Client: What is the target, and where is its site?

Consultant: It is methylated-DNA--[protein]-cysteine S-methyltransferase, a DNA repair protein from Euryarchaeota. The site centres on its helix spanning N37 to S45, with neighbouring strands and loops.

Client: The target sequence is: MYYGLDRVKTEKKKELYSCVILNVKISKIILPDYLENILKIIKKSYVRSKKADNLARKVNSWINYGLSFDYPFVLRGSEFEKRVYKLTLKIPKGKVASYKQIAEALDSKAYRAVGNAMKKNPVPLLVPCHRVVNTDGKLGGYGGGLKMKKRILTKEGVEIIDGRVPKEYFVEKI

My starting design, a 76-residue minibinder, is: QETLSFLVRRDISEEEADDLMEEALDIIMFGGDEDGRTRFLELMRRGVFTPEVRQELEEAYEAVRARRRERERERQ

The two are predicted to dock like this:
């Protein structure tokens, strides 16, 4: 297993980092956070590589500029969670879907379970859980925080008006 | 060579050791409920990790909990 890091500049003494965990494929993306305690473990457990560092830079470029990238990744989770992630992959850049639309595509009424699967997404951005919002257009939750979700969506060309994504950005069907 | 410096058990493959570390990291990042806490404690008791790595995993778990509590206080 390899890891890569990219620093995010901040006004504070502590630094934010994105992190990528890599074997032949990306197995985990850690969105920018104060990773200090987790970084100690990662540095002891895995080997730093330039390839993984480059992928972490691409994570930050996606967040900051909407510059999406494609790279092979491992889809991890329960069978239900994997089905949720596969549907989420169908949501194009510049569009959103609701938790309800995903649940209906699964022929399920388990809206909360879909939301929980989004929280557990091991590869955010690549599985674009930031593109999943409430039916009324409110953003809902996000592992990197709502400021980051709004930033990513805005940089991808999705407008947010009074805290809501307008209906024109919703896909008709998954 | 890629080393598994966090592993103490020799009957576990490198692939299994990586899976256990990924599980530990997933629980730290996402397992803030009672089920996640229970699984984390079970994983730490299995003797898979060195004492140094186990202590750091436990510290990271508590740090993420503290950060989540801070985020909740920031919501209006």
């Amino acid at each position: 297993m390899y890891y890569g890091l990219d620093r995010v500049k901040t006004e504070k003494k502590k630094e934010l980092y994105s992190c990528v965990i890599l074997n032949v494929k990306i197995s985990k993306i850690i969105l920018p956070d104060y990773l200090e305690n987790i970084l100690k473990i990662i540095k002891k457990s895995y080997v730093r590589s330039k390839k993984a560092d480059n992928l972490a830079r691409k994570v930050n470029s996606w967040i900051n500029y909407g510059l999406s990238f494609d790279y092979p990744f491992v889809l991890r989770g329960s069978e239900f969670e994997k089905r949720v992630y596969k549907l989420t992959l169908k949501i194009p850049k510049g569009k959103v879907a609701s938790y309800k639309q995903i649940a209906e595509a699964l022929d399920s009424k388990a809206y909360r379970a879909v939301g929980n699967a989004m929280k557990k997404n091991p590869v955010p951005l690549l599985v674009p859980c930031h593109r999943v919002v409430n039916t009324d257009g409110k953003l809902g939750g996000y592992g990197g925080g709502l400021k980051m979700k709004k930033r990513i969506l805005t940089k991808e060309g999705v407008e947010i008006i009074d805290g809501r994504v307008p209906k024109e950005y919703f896909v008709e069907k998954i | 060579q890629e080393t598994l410096s966090f592993l103490v058990r020799r009957d576990i493959s490198e692939e299994e050791a990586d899976d256990l570390m990924e599980e530990a990291l997933d629980i730290i990042m996402f397992g803030g409920d009672e089920d996640g806490r229970t699984r984390f404690l079970e994983l730490m008791r299995r003797g898979v990790f060195t004492p140094e790595v186990r202590q750091e995993l436990e510290e990271a778990y508590e740090a993420v909990r503290a950060r989540r509590r801070e985020r909740e206080r920031e919501r209006q």

What do your answers rest on?

Consultant: All structures and outcomes here are computed, with no experiment to confirm them. Each candidate mutates the binder and is compared with the baseline, the best design so far.

Client: What does I28→W + F30→D do?

Consultant: Predicted binding is weaker. W28 adds the target's I30 and L35 to the existing I38 contact, but D30 only grazes the target's K119 and K120, where F30 packed. Losing that ring may outweigh the gain, though the mutations aren't separated.

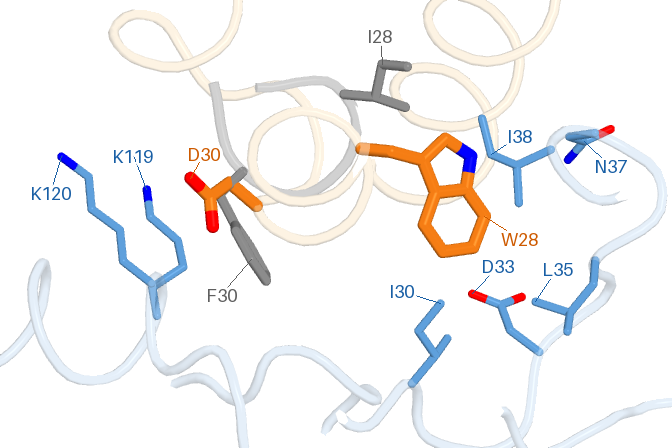
I28→W + F30→D near target I30, L35, I38, K119 and K120, with old side chains gray, new ones orange and target residues blue. Here and below, any dashes link polar atoms that lie close in one sampled model; only those that persist from model to model count as bonds in the text.

Client: And D18→H?

Consultant: Predicted binding is about the same. Histidine keeps aspartate's contact with target M1 and also reaches Y46, without evident benefit.

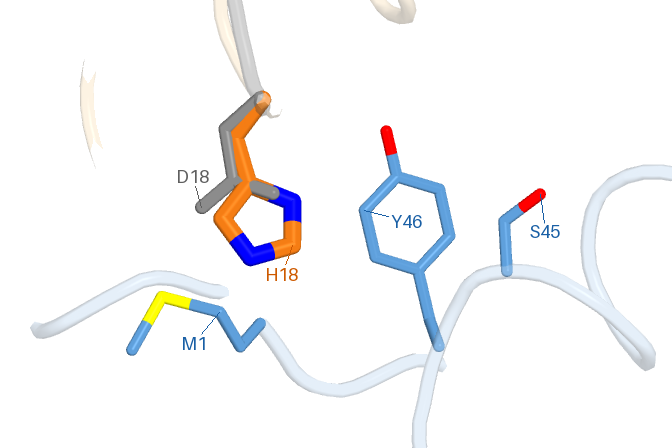
D18→H beside target M1, S45 and Y46.

Client: How about T3→P + L7→Q + M29→E?

Consultant: This is expected to be a stronger binder and becomes the baseline. M29 rested on target I30; E29 retains that, reaches L35 and I38, and forms a salt bridge with K28. P3 meets target Y46 and V47, whereas T3 only brushed S45. Position 7 has no lasting contact either way. The charge pair plausibly helps, but no mutation can take sole credit.

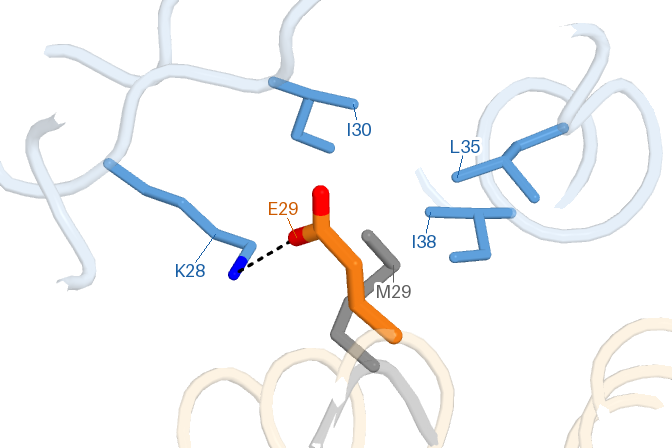
M29→E among target K28, I30, L35 and I38.

Client: What about L25→R?

Consultant: Predicted binding is much weaker, and the complex cannot be placed reliably. L25 lay against target I41 and Y46, a hydrophobic patch where burying a charge is probably costly.

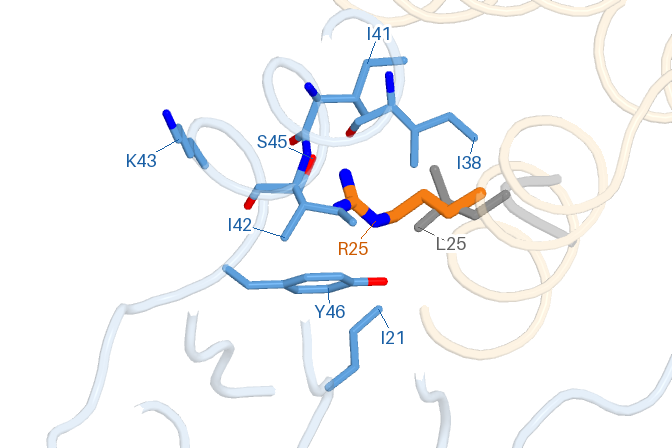
L25→R laid onto the earlier pose, near target I41, I42 and Y46.

Client: And L4→Y + E56→T + L57→F?

Consultant: It is expected to be a much weaker binder. Y4 loses leucine's packing and backbone hydrogen bond with target K44, and T56 gives up glutamate's salt bridge to that lysine, touching I41 instead. F57 meets target I41 as leucine did. Releasing K44 is a possible cause.

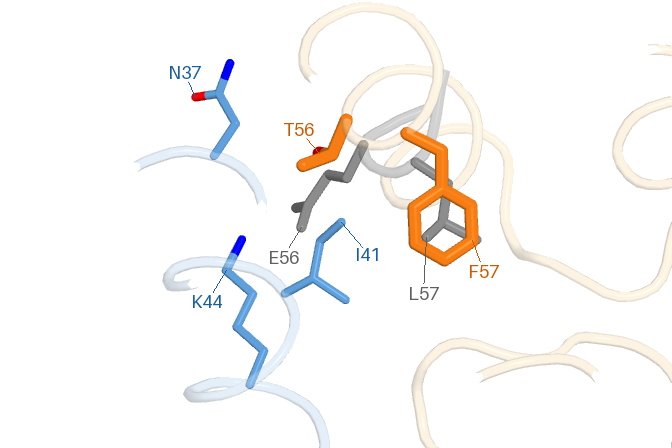
E56→T + L57→F beside target N37, I41 and K44.

Client: What happens with E22→L?

Consultant: Predicted binding is stronger, so L22 carries forward. Glutamate made a hydrogen bond to target S27 and a salt bridge to R76. Leucine trades those for packing across target M1, I21, S27, K28 and R76, suggesting this spot prefers nonpolar contact to charge pairing.

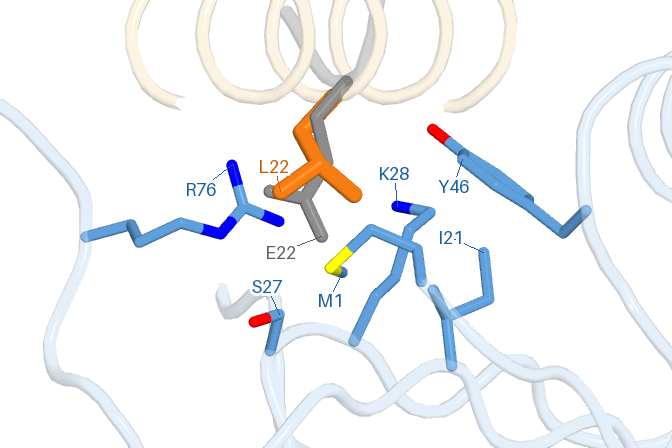
E22→L among target M1, I21, S27, K28 and R76.

Client: How does F6→V + E23→A + E29→W fare?

Consultant: Predicted binding is far weaker. W29 spreads over target I30, D33, L35 and I38 but forfeits the K28 salt bridge. V6 loses phenylalanine's contact with target S45, and A23 a faint one with R76. Binder R39 also approaches the like-charged target K120. Any of these could contribute.

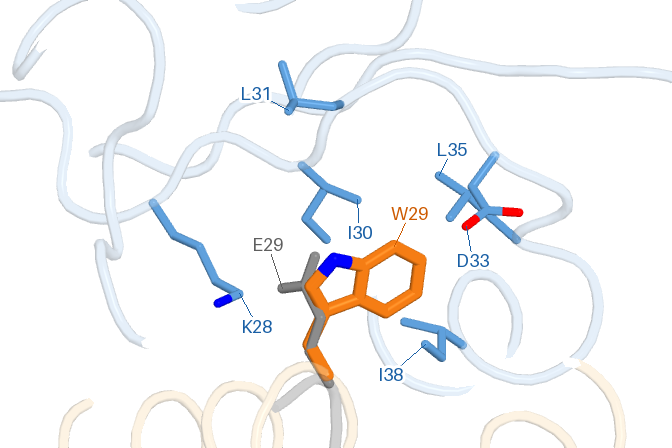
E29→W near target K28, I30, D33, L35 and I38.

Client: And I28→F + F30→V?

Consultant: This is expected to be a far weaker binder. F28 meets target I38 as isoleucine did, while V30 keeps target K120 but loses K119. Binder R39 again nears target K120. Both candidates replacing F30 also enlarge residue 28, so the cause stays uncertain.

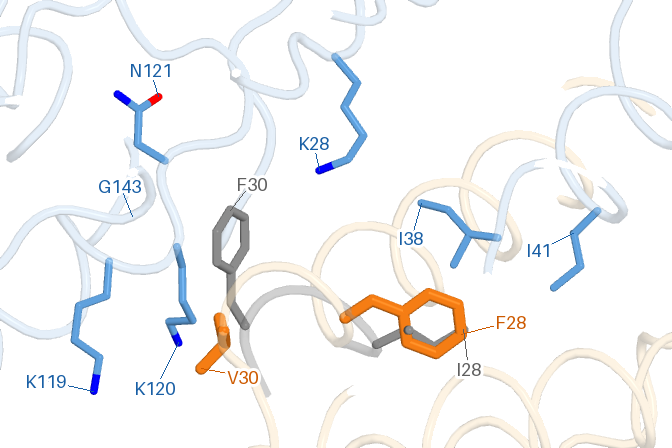
I28→F + F30→V near target I38, K119 and K120.

Client: What does R67→I do?

Consultant: It leaves predicted binding essentially unchanged. Arginine only skims target Y34 in this baseline, and isoleucine skims Y34 and L35, so little seems at stake.

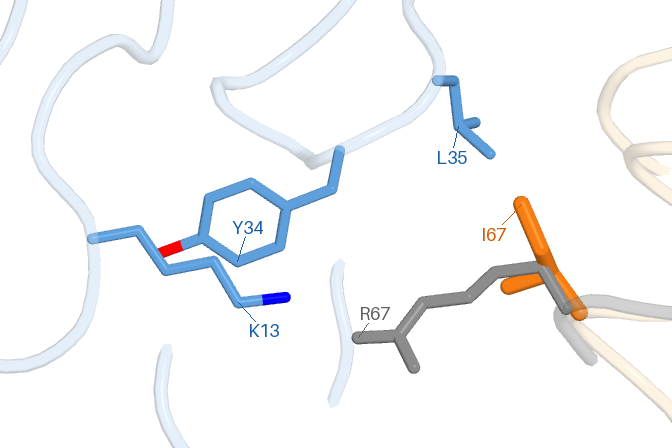
R67→I beside target Y34 and L35.

Client: What about L22→W?

Consultant: Predicted binding is much weaker. Tryptophan leaves target M1, S27 and R76 for I30, I38 and Y46, hydrogen bonding to the last. The binder shifts, breaking salt bridges from its D26 to target R76 and its E29 to target K28. The ring is probably too bulky for leucine's place.

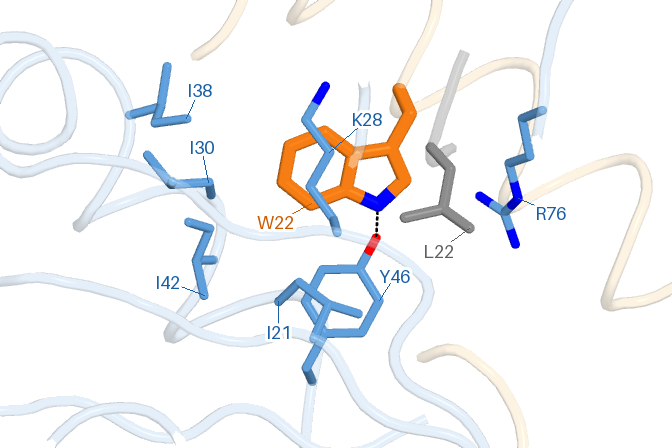
L22→W among target I21, K28, I30, I38 and Y46.

Client: And V53→M + L57→M?

Consultant: The pair is expected to make a stronger binder, and both enter the baseline. V53 had no stable contact, whereas M53 reaches target I41 and K44; M57 keeps leucine's contact with I41. Long, flexible side chains may cover this helix face better.

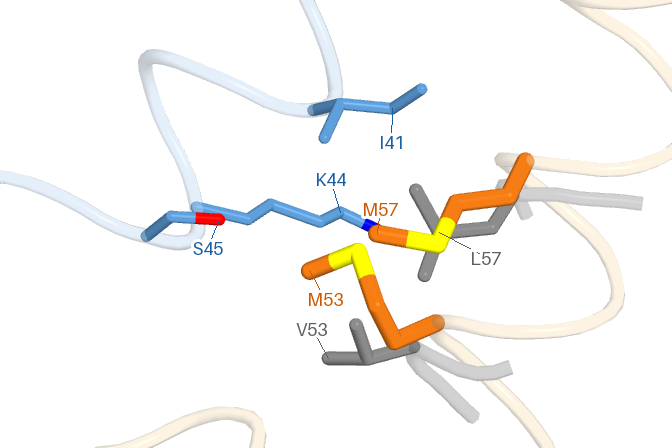
V53→M + L57→M beside target I41, K44 and S45.

Client: How about F6→R + T50→V + E58→T?

Consultant: Predicted binding is stronger, making this the baseline. None of the new side chains holds a target contact, and F6's packing against target S45 disappears. Binder L4 gains packing and a backbone hydrogen bond with S45, and binder M21 regains target I41, so the effect may be indirect.

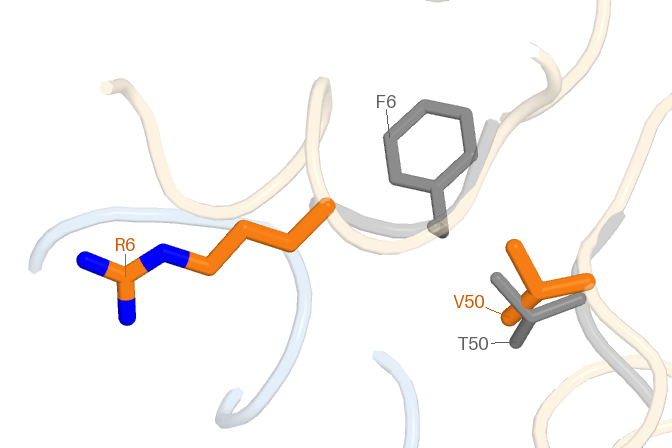
F6→R and T50→V, with the old binder laid onto the new pose and no target residue close enough to draw.

Client: What does E2→S + R68→Q + R69→L give?

Consultant: There is no real change in predicted binding. Q68 exchanges arginine's salt bridge with target D33 for packing against Y34, perhaps an even trade. Positions 2 and 69 have no persistent contact before or after.

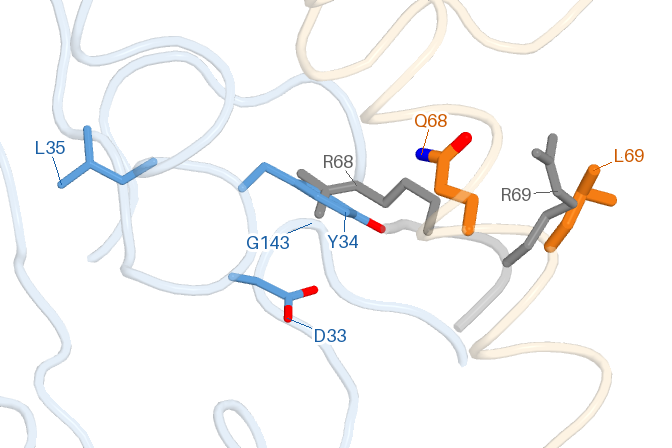
R68→Q + R69→L near target D33, Y34 and L35.

Client: And Q7→K?

Consultant: It is expected to be a weaker binder. Glutamine lightly touched target K44 and S45; lysine does not, and binder L4 loses its backbone bond to S45. Repulsion from target K44 is one possible reason.

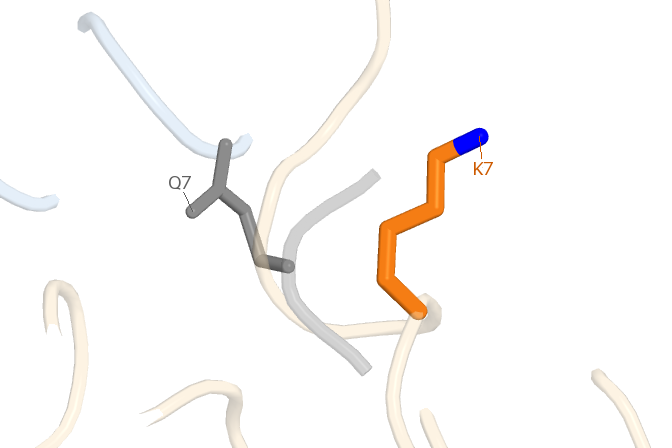
Q7→K, with the old binder laid onto the new pose and no target residue close enough to draw.

Client: What about R71→E?

Consultant: Predicted binding stays about level. Arginine paired with target D33 and hydrogen bonded to the backbone of G143 and G144. Glutamate instead bonds to and lies against target Y34, which may compensate.

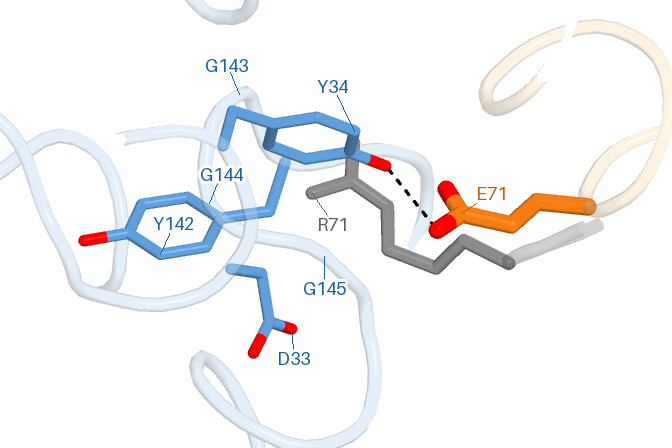
R71→E near target D33, Y34, G143 and G144.

Client: How does L22→A + E59→D + A60→P fare?

Consultant: Predicted binding is far weaker, with no trustworthy arrangement of the complex. L22 covered target M1, S27 and R76, A60 sat against target N37, and E59 grazed it. Alanine may leave a gap and proline may disrupt the binder's helix, but their effects can't be separated.

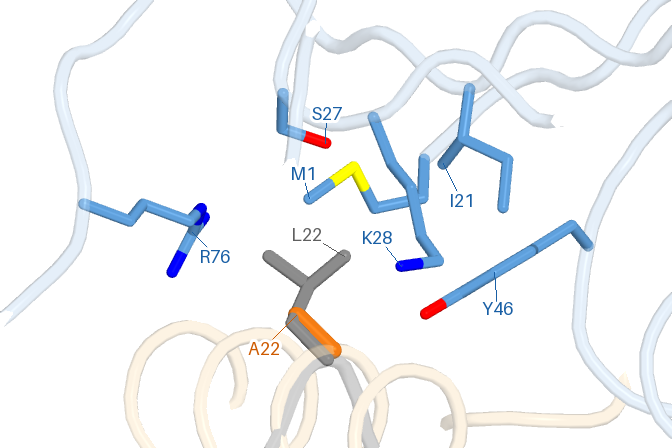
L22→A near target M1, S27 and R76.

Client: And M21→A?

Consultant: This is expected to be a much weaker binder. Methionine packed against target I41 and Y46, while alanine scarcely reaches Y46, probably leaving that hydrophobic patch unfilled.

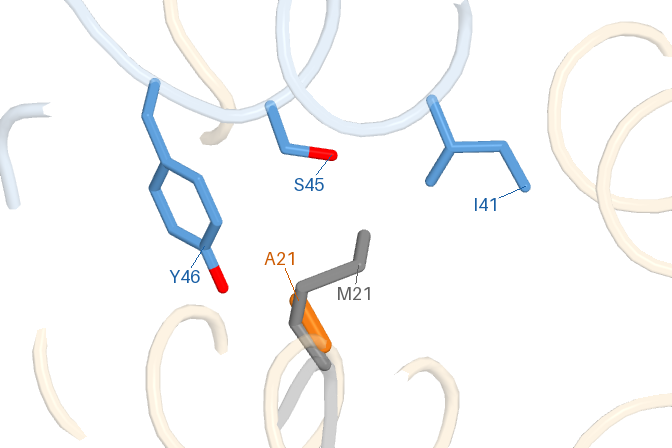
M21→A beside target I41, S45 and Y46.

Client: What does D18→H + E42→R do?

Consultant: Predicted binding is similar to the baseline's. H18 keeps target M1, adds N23, and hydrogen bonds to S27 and Y46, but binder L22 loses target M1, so gains and losses may cancel. Position 42 makes no lasting contact either way.

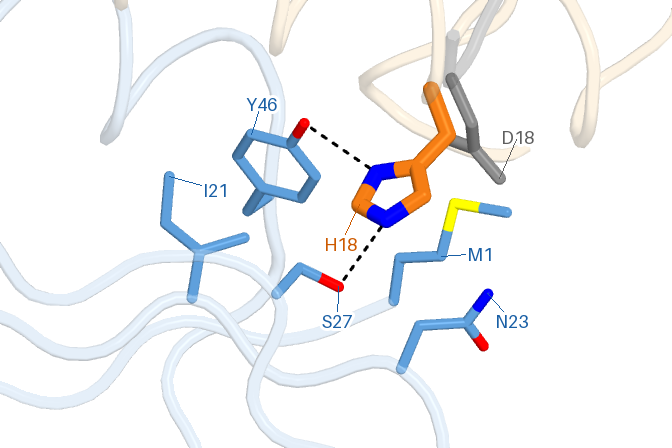
D18→H among target M1, N23, S27 and Y46.

Client: Which design is best overall?

Consultant: The one carrying T3→P + F6→R + L7→Q + E22→L + M29→E + T50→V + V53→M + L57→M + E58→T. It is expected to be a far stronger binder than the start, with a confidently modelled interface.

Its sequence is: QEPLSRQVRRDISEEEADDLMLEALDIIEFGGDEDGRTRFLELMRRGVFVPEMRQEMTEAYEAVRARRRERERERQ

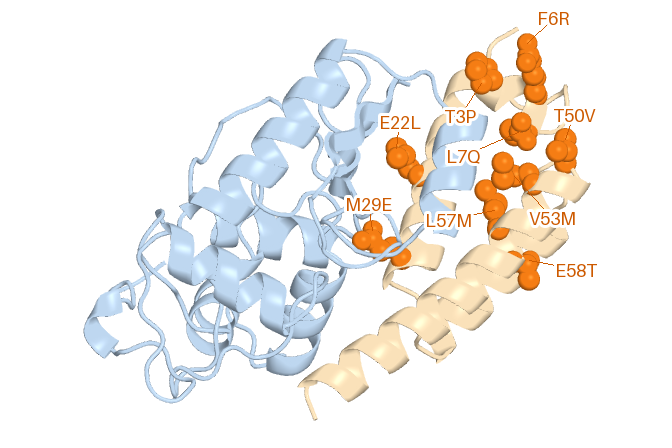
The final complex, with the target pale blue, the binder pale orange and side chains that differ from the start as orange spheres.

Client: So what does this target want from a binder?

Consultant: The predictions favor nonpolar side chains of fitting size around the target's I41, I42 and Y46, with the clearest evidence for binder M21 and L25. They also favor leucine at binder position 22, against target M1, S27 and R76.

Evidence from combined mutations is less certain. It supports methionines at binder positions 53 and 57 over target I41, binder I28 against target I38, and binder F30 along target K119 and K120. It also favors acids facing the target's lysines: binder E29 at K28 and binder E56 at K44. Binder positions 18, 67, 68 and 71 appear tolerant.

The predictions argue against shrinking binder residue 21, charging 25, putting tryptophan at 22 or placing lysine at 7, and more tentatively against proline at 60 or smaller residues at 30.